A binder for this site has to cover aromatic and aliphatic side chains, spread over strands and loops, while accommodating the charged residues among them. The target is a cyclic-phosphate processing Receiver domain-containing protein from an unclassified Sarcina, and the binder is a 122-residue nanobody. No experiment stands behind the structures or binding outcomes here; all are computed predictions.

Target sequence: MSLYIYIDDTRKPIFTDCIWAKDYEGAITAVENNAKDNHLIIDFDHDLGTEKTGYDLAKWLVANQYTGDFRVHSMYPVGHKNISDLLKQYGWREFY

Starting nanobody: DVQLVESGGGSVQAGGSLRLSCAASGRTSSTIFSAWFRQAPGKEREFVVAILRRFGFTSYADSVKGRFTISVDNAKDTVYLQMNSLKPEDTAVYYCAAMNDPFGGDGDVDYWGLGTQVTVSS

A model of the two together, with the target as the first chain:
């Protein structure tokens, strides 16, 4: 099965069947609880309202050998590029 | 820019079915979500259903779950809404929408169609 994890510290996604992760720790919990049984689709933001960012989450995913599909909905170009470049290098597929 | 053209609206008796189509043209890859909204007379436009087109992930308003089904033909850039077991309260203008942000308000929609009327008689 596929699982859509939407990461945004303030805005609730319209998809009620997805996981809304509001911060870095929430996103890690969502991945750890679900990745064994699901193909991951992760929609990143860079700014998570805390010291940890979407890029920190991307590093954690790579370090723990997760893969999946992703996009970045942040309009911050440097944050987008950093997340995208890292994840693509380690087997993630970006969708737009 | 993206142009969205709905079709398939009409009048049916309660319990009947209709299938709406939304044909997209232009820069259709500039958005990744499609949705249907509806607006009954005197009411605000409300969310009906959305789809993440590439992966087929969907989300339905509770009032239509089990009766309505969204689907996509990505080769034709066309989105469909199959509406079964129609009720008089489904009477509305139905709007196709395309968007890049999955946040449920109609203010987050990037492109709207012109709408198609659905009328369900008791």

Each step changes the incumbent, the best nanobody so far. Numbering is sequential along each chain, with no antibody scheme.

## Step 1: L52P

Does L52P in CDR2 improve binding, given a starting design with no reliable placement on the target? No, predicted binding is worse. The variant cannot be placed either, so contacts offer no explanation.

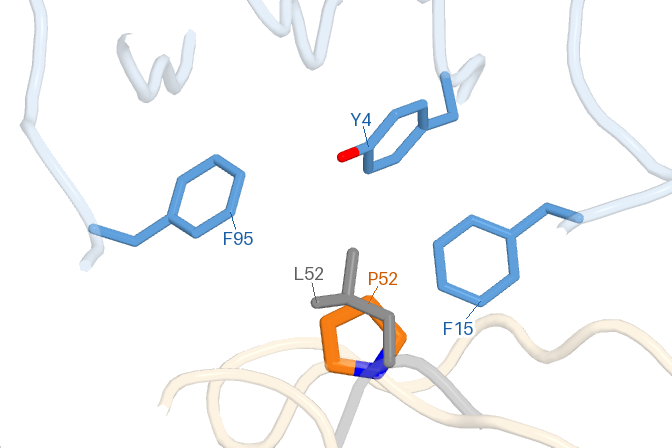
L52P near target Y4, F15 and F95, with the old side chain gray, the new one orange and target residues blue. Dashes in these pictures mark polar contacts in a single prediction; some don't hold up in repeat predictions, and the text doesn't count them.

## Step 2: F33R and F57Y

Would F33R in CDR1 and F57Y in CDR2, replacing rings whose contacts are unknown, make a stronger or weaker candidate? Weaker, the prediction suggests. The binding geometry remains uncertain, and neither change can be singled out.

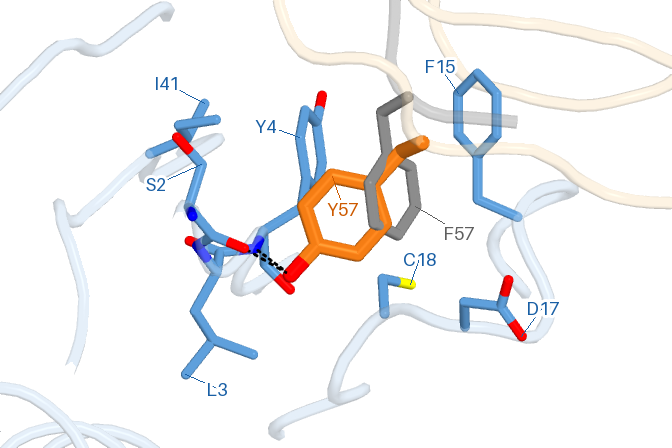
F57Y near target S2, L3, Y4 and F15.

## Step 3: F103Y

Is binding preserved when F103Y adds a hydroxyl to a CDR3 ring with no established partners? It is predicted to be preserved and greatly improved, making this the incumbent. A credible complex emerges, with Y103 hydrogen-bonding to target Y6 and lying against Y6, R11 and K12. The hydroxyl probably anchors the ring in these partly polar surroundings.

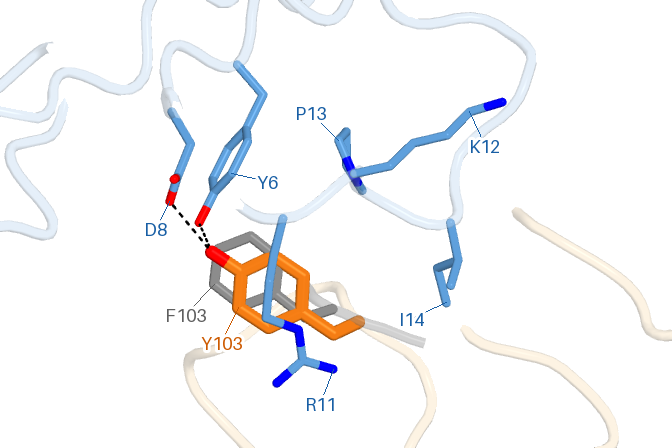
F103Y among target Y6, D8, R11 and K12.

## Step 4: I32V and A50S

Do I32V and A50S damage binding, when I32 in CDR1 touches target R71 and Y96, and A50 in CDR2 touches target F15? They do; predicted binding suffers badly. No dependable placement remains. Shortening one nonpolar side chain or making the other polar could be responsible.

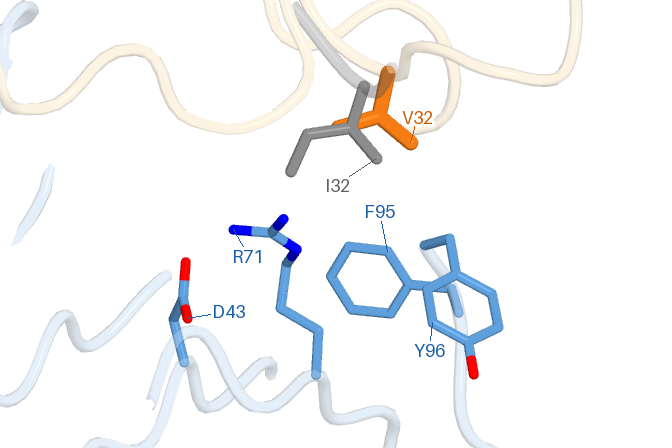
I32V beside target R71 and Y96.

## Step 5: F33Y and F55L

Do F33Y and F55L improve binding, where F33 meets target F15 and F55 in CDR2 rests on target I41, D69 and F95? No, modelled binding is much worse. The nanobody's position becomes uncertain. Losing the ring at 55 may matter, but its effect cannot be separated from the added hydroxyl at 33.

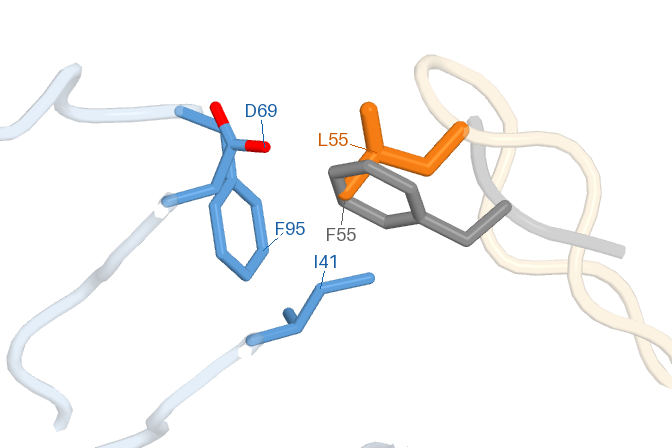
F55L beside target I41, D69 and F95.

## Step 6: F55V and P102F

F55 covers target I41, D69 and F95, while P102 in CDR3 nestles against target Y6, P13 and F15 and shares a backbone hydrogen bond with I14. Would F55V with P102F be a stronger or weaker candidate? Far weaker, by prediction. No trustworthy complex forms, perhaps because valine covers too little or phenylalanine crowds the proline's niche.

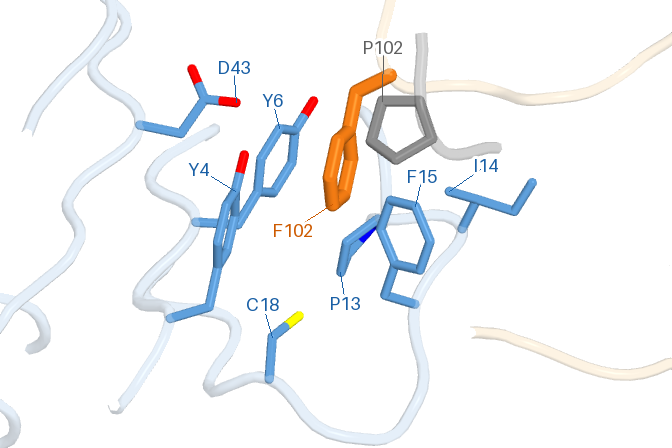
P102F among target Y6, P13, I14 and F15.

## Step 7: S29D and I32P

In CDR1, S29 grazes target Y96 and I32 leans on target R71 and Y96. Is binding preserved with S29D and I32P? It is preserved and improved in the prediction, and both changes carry forward.

D29 settles against Y96, and P32 keeps isoleucine's partners. Binder F33 also reaches target Y4, and binder N100 gains a hydrogen bond to target R71. Proline may steady the loop, though either change could supply the benefit.

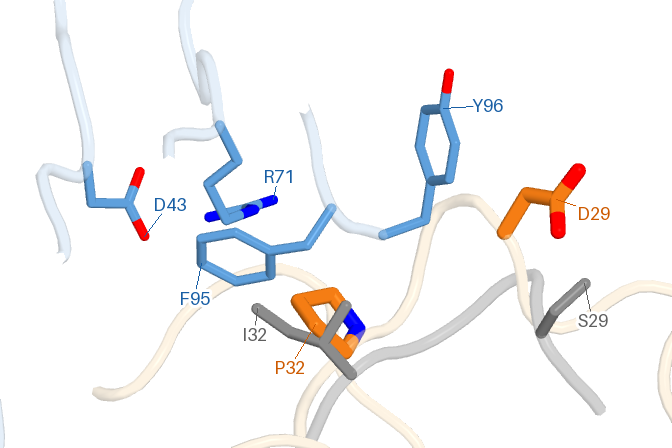
I32P and S29D near target R71 and Y96.

## Step 8: S59D and P102I

S59 in CDR2 touches target I14 and F15, P102 touches target Y6, P13 and F15, and both hydrogen-bond to the I14 backbone. Do S59D and P102I damage binding? They do, severely, according to the prediction.

Both new residues contact I14 and F15, but those hydrogen bonds vanish, as does a salt bridge from binder D108 to target R11. A new hydrogen bond from binder D101 to target Y6 apparently cannot compensate.

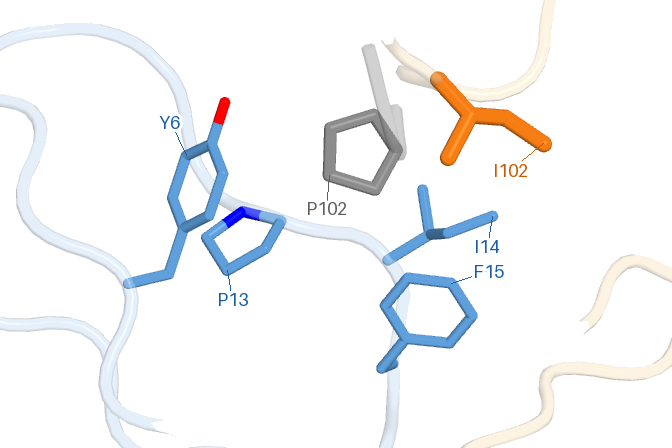
P102I among target Y6, P13, I14 and F15.

## Step 9: L52N

Does L52N, replacing a leucine that lies against target Y4, make the nanobody bind better? No, computed binding falls sharply. The complex is no longer well defined. A polar amide is probably a poor substitute for hydrocarbon against this aromatic surface.

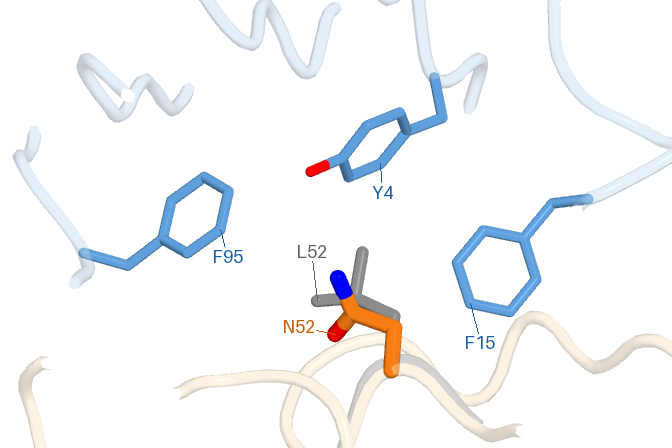
L52N near target Y4, F15 and F95.

## Step 10: R54E

R54 in CDR2 forms a salt bridge with target D69 and touches F95, but sits near the target's similarly charged R93. Would R54E be a stronger or weaker candidate? Much weaker, it seems from the prediction.

E54 pairs with R93 but gives up D69 and F95. Despite some new packing elsewhere, binder P32, F33 and F47 each lose a contact. Arginine's original partners appear to be worth more than relief from repulsion.

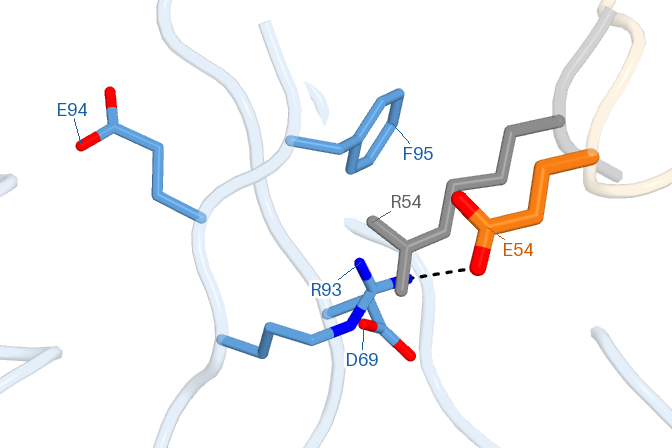
R54E among target D69, R93 and F95.

## Step 11: F57I and N100K

F57 spans target S2, L3, Y4 and I41, while N100 in CDR3 hydrogen-bonds to target R71 through backbone and side chain. Is binding preserved with F57I and N100K? Yes, and it is predicted to improve, so this becomes the incumbent.

I57 sits against target Y4 and F15, K100 keeps only the backbone bond, and binder Y103 loses a hydrogen bond to target D8. Isoleucine may fit the two rings better, but the contacts do not clearly explain the gain.

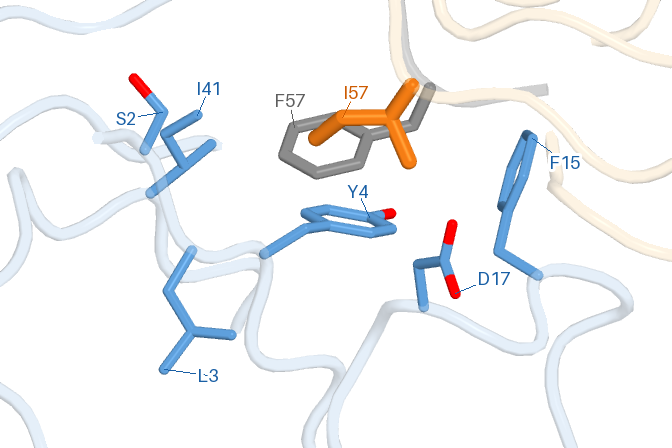
F57I near target S2, L3, Y4, F15 and I41.

## Step 12: F55K

Does F55K damage binding by removing the ring over target I41, D69 and F95? It does; expected binding suffers heavily. K55 retains those neighbors and forms a salt bridge with D69, but binder R54 loses both D69 and F95. Lysine seems to displace an existing charge pair while offering less nonpolar surface.

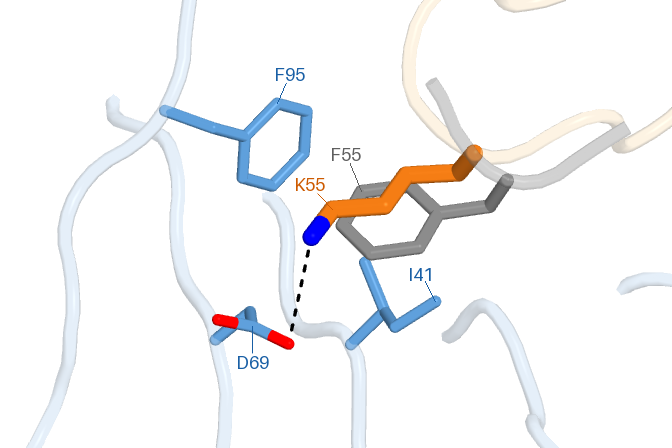
F55K beside target I41, D69 and F95.

## Step 13: I57Y

Does I57Y improve binding where isoleucine meets target Y4 and F15? No, predicted binding is far worse. Y57 keeps both, reaches target D17 and hydrogen-bonds to the backbone of S2 and Y4. However, binder F33, F47 and A50 lose contact with target Y4, I14 and F15, respectively. The larger residue may disturb more useful packing than it creates.

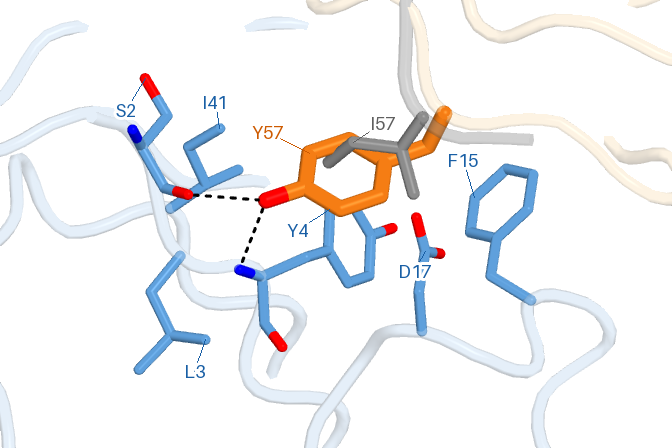
I57Y among target S2, Y4, F15 and D17.

## Step 14: A50I and D101E

A50 touches target F15, and D101 in CDR3 forms a salt bridge with target R71. Would A50I with D101E be stronger or weaker? Neither; predicted binding is about equivalent, and the incumbent stays.

I50 adds contact with target I14. E101 keeps the bridge, hydrogen-bonds to target Y6 and touches H73. Both retain their chemical character, which may explain the tolerance, but the extra contacts bring no evident gain.

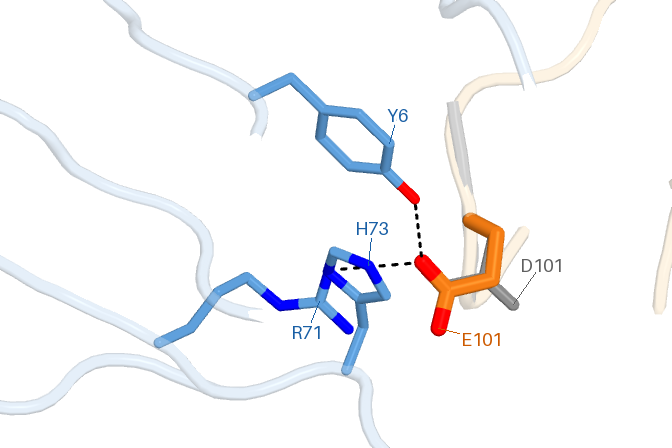
D101E near target Y6, R71 and H73.

## Step 15: A50N and L52I

Is binding preserved with A50N and L52I, where A50 meets target F15 and L52 meets target Y4 and F95? No, it is greatly reduced in the prediction. No reliable arrangement survives. Polarity at 50 is a suspect, as with serine earlier, although altered branching at 52 could also hurt.

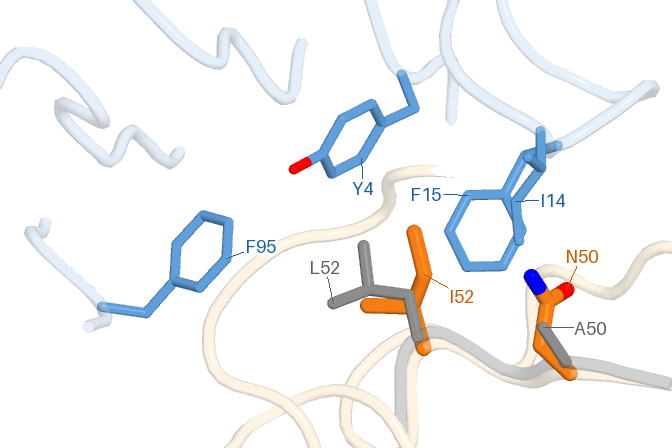
L52I and A50N near target Y4, I14, F15 and F95.

## Step 16: P102R

Does P102R damage binding by replacing the proline that contacts target Y6, P13, F15 and the I14 backbone? It does; modelled binding drops steeply. The nanobody cannot be placed with confidence. This isolated change suggests a need for proline's compact, constrained ring, consistent with the phenylalanine and isoleucine variants.

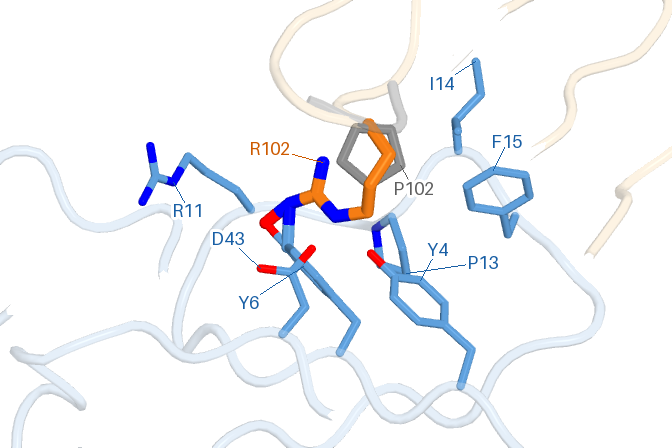
P102R among target Y6, P13, I14 and F15.

## Step 17: F55W and G104Y

Do F55W and G104Y improve binding, when F55 covers target I41, D69 and F95, and G104 in CDR3 just brushes target I14? No, computed binding is much worse.

W55 additionally reaches target S2 and Y104 presses on I14, but binder R54, P102 and Y103 lose target F95, P13 and K12, respectively. Bulk at either position may push neighbors out of place.

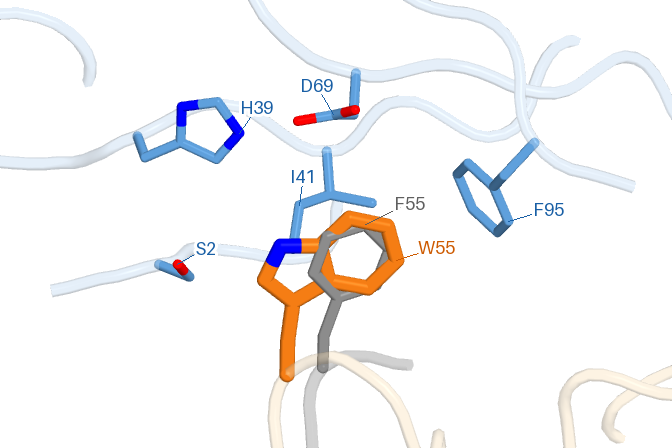
F55W near target S2, I41, D69 and F95.

## Step 18: G104E

Would G104E, at the glycine skimming target I14, make a stronger or weaker candidate? Weaker, the prediction indicates. Glutamate hardly engages I14 either. Binder Y103 regains its hydrogen bond to target D8, but binder P102 again loses target P13, suggesting that glycine helps the loop seat properly.

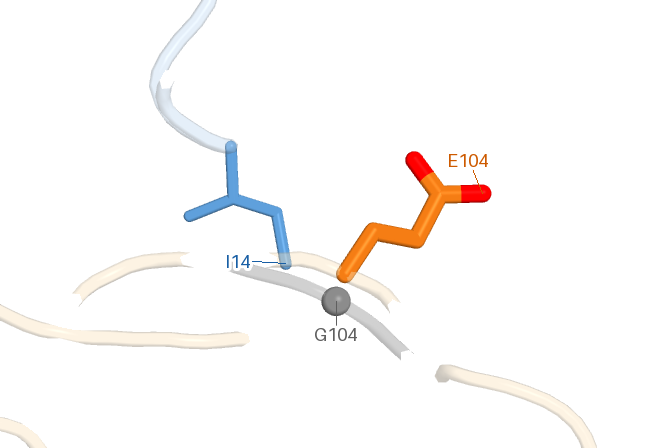
G104E beside target I14.

## What does this target want from a binder?

The best design carries S29D, I32P, F57I, N100K and F103Y. Its predicted binding is far better than the start's, with moderate confidence in the modelled interface.

Its sequence: DVQLVESGGGSVQAGGSLRLSCAASGRTDSTPFSAWFRQAPGKEREFVVAILRRFGITSYADSVKGRFTISVDNAKDTVYLQMNSLKPEDTAVYYCAAMKDPYGGDGDVDYWGLGTQVTVSS

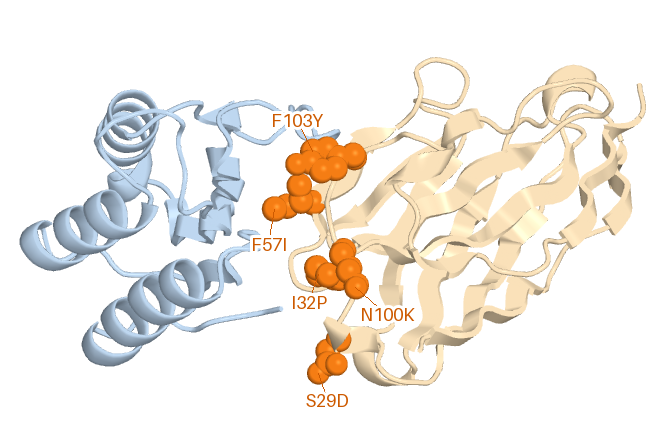
The whole final complex, with the target pale blue, the binder pale orange and side chains differing from the start as orange spheres.

In CDR3, the predictions favor proline at 102 against the target's P13 to F15 loop, tyrosine at 103 bonding to target Y6, and glycine at 104. Either acidic residue at 101 appears able to pair with target R71.

Over target Y4, F15, I41 and F95, they favor closely fitting nonpolar side chains: binder F33, A50, L52, F55 and I57. Around these, binder R54 pairs with target D69, S59 bonds to the target's I14 backbone, and P32 rests on target Y96.

The predictions discourage polar replacements at 50 and 52, charge reversal at 54, tyrosine at 57, and replacing F55 or P102. A new hydrogen bond or salt bridge is not expected to help if it dislodges the packing around it.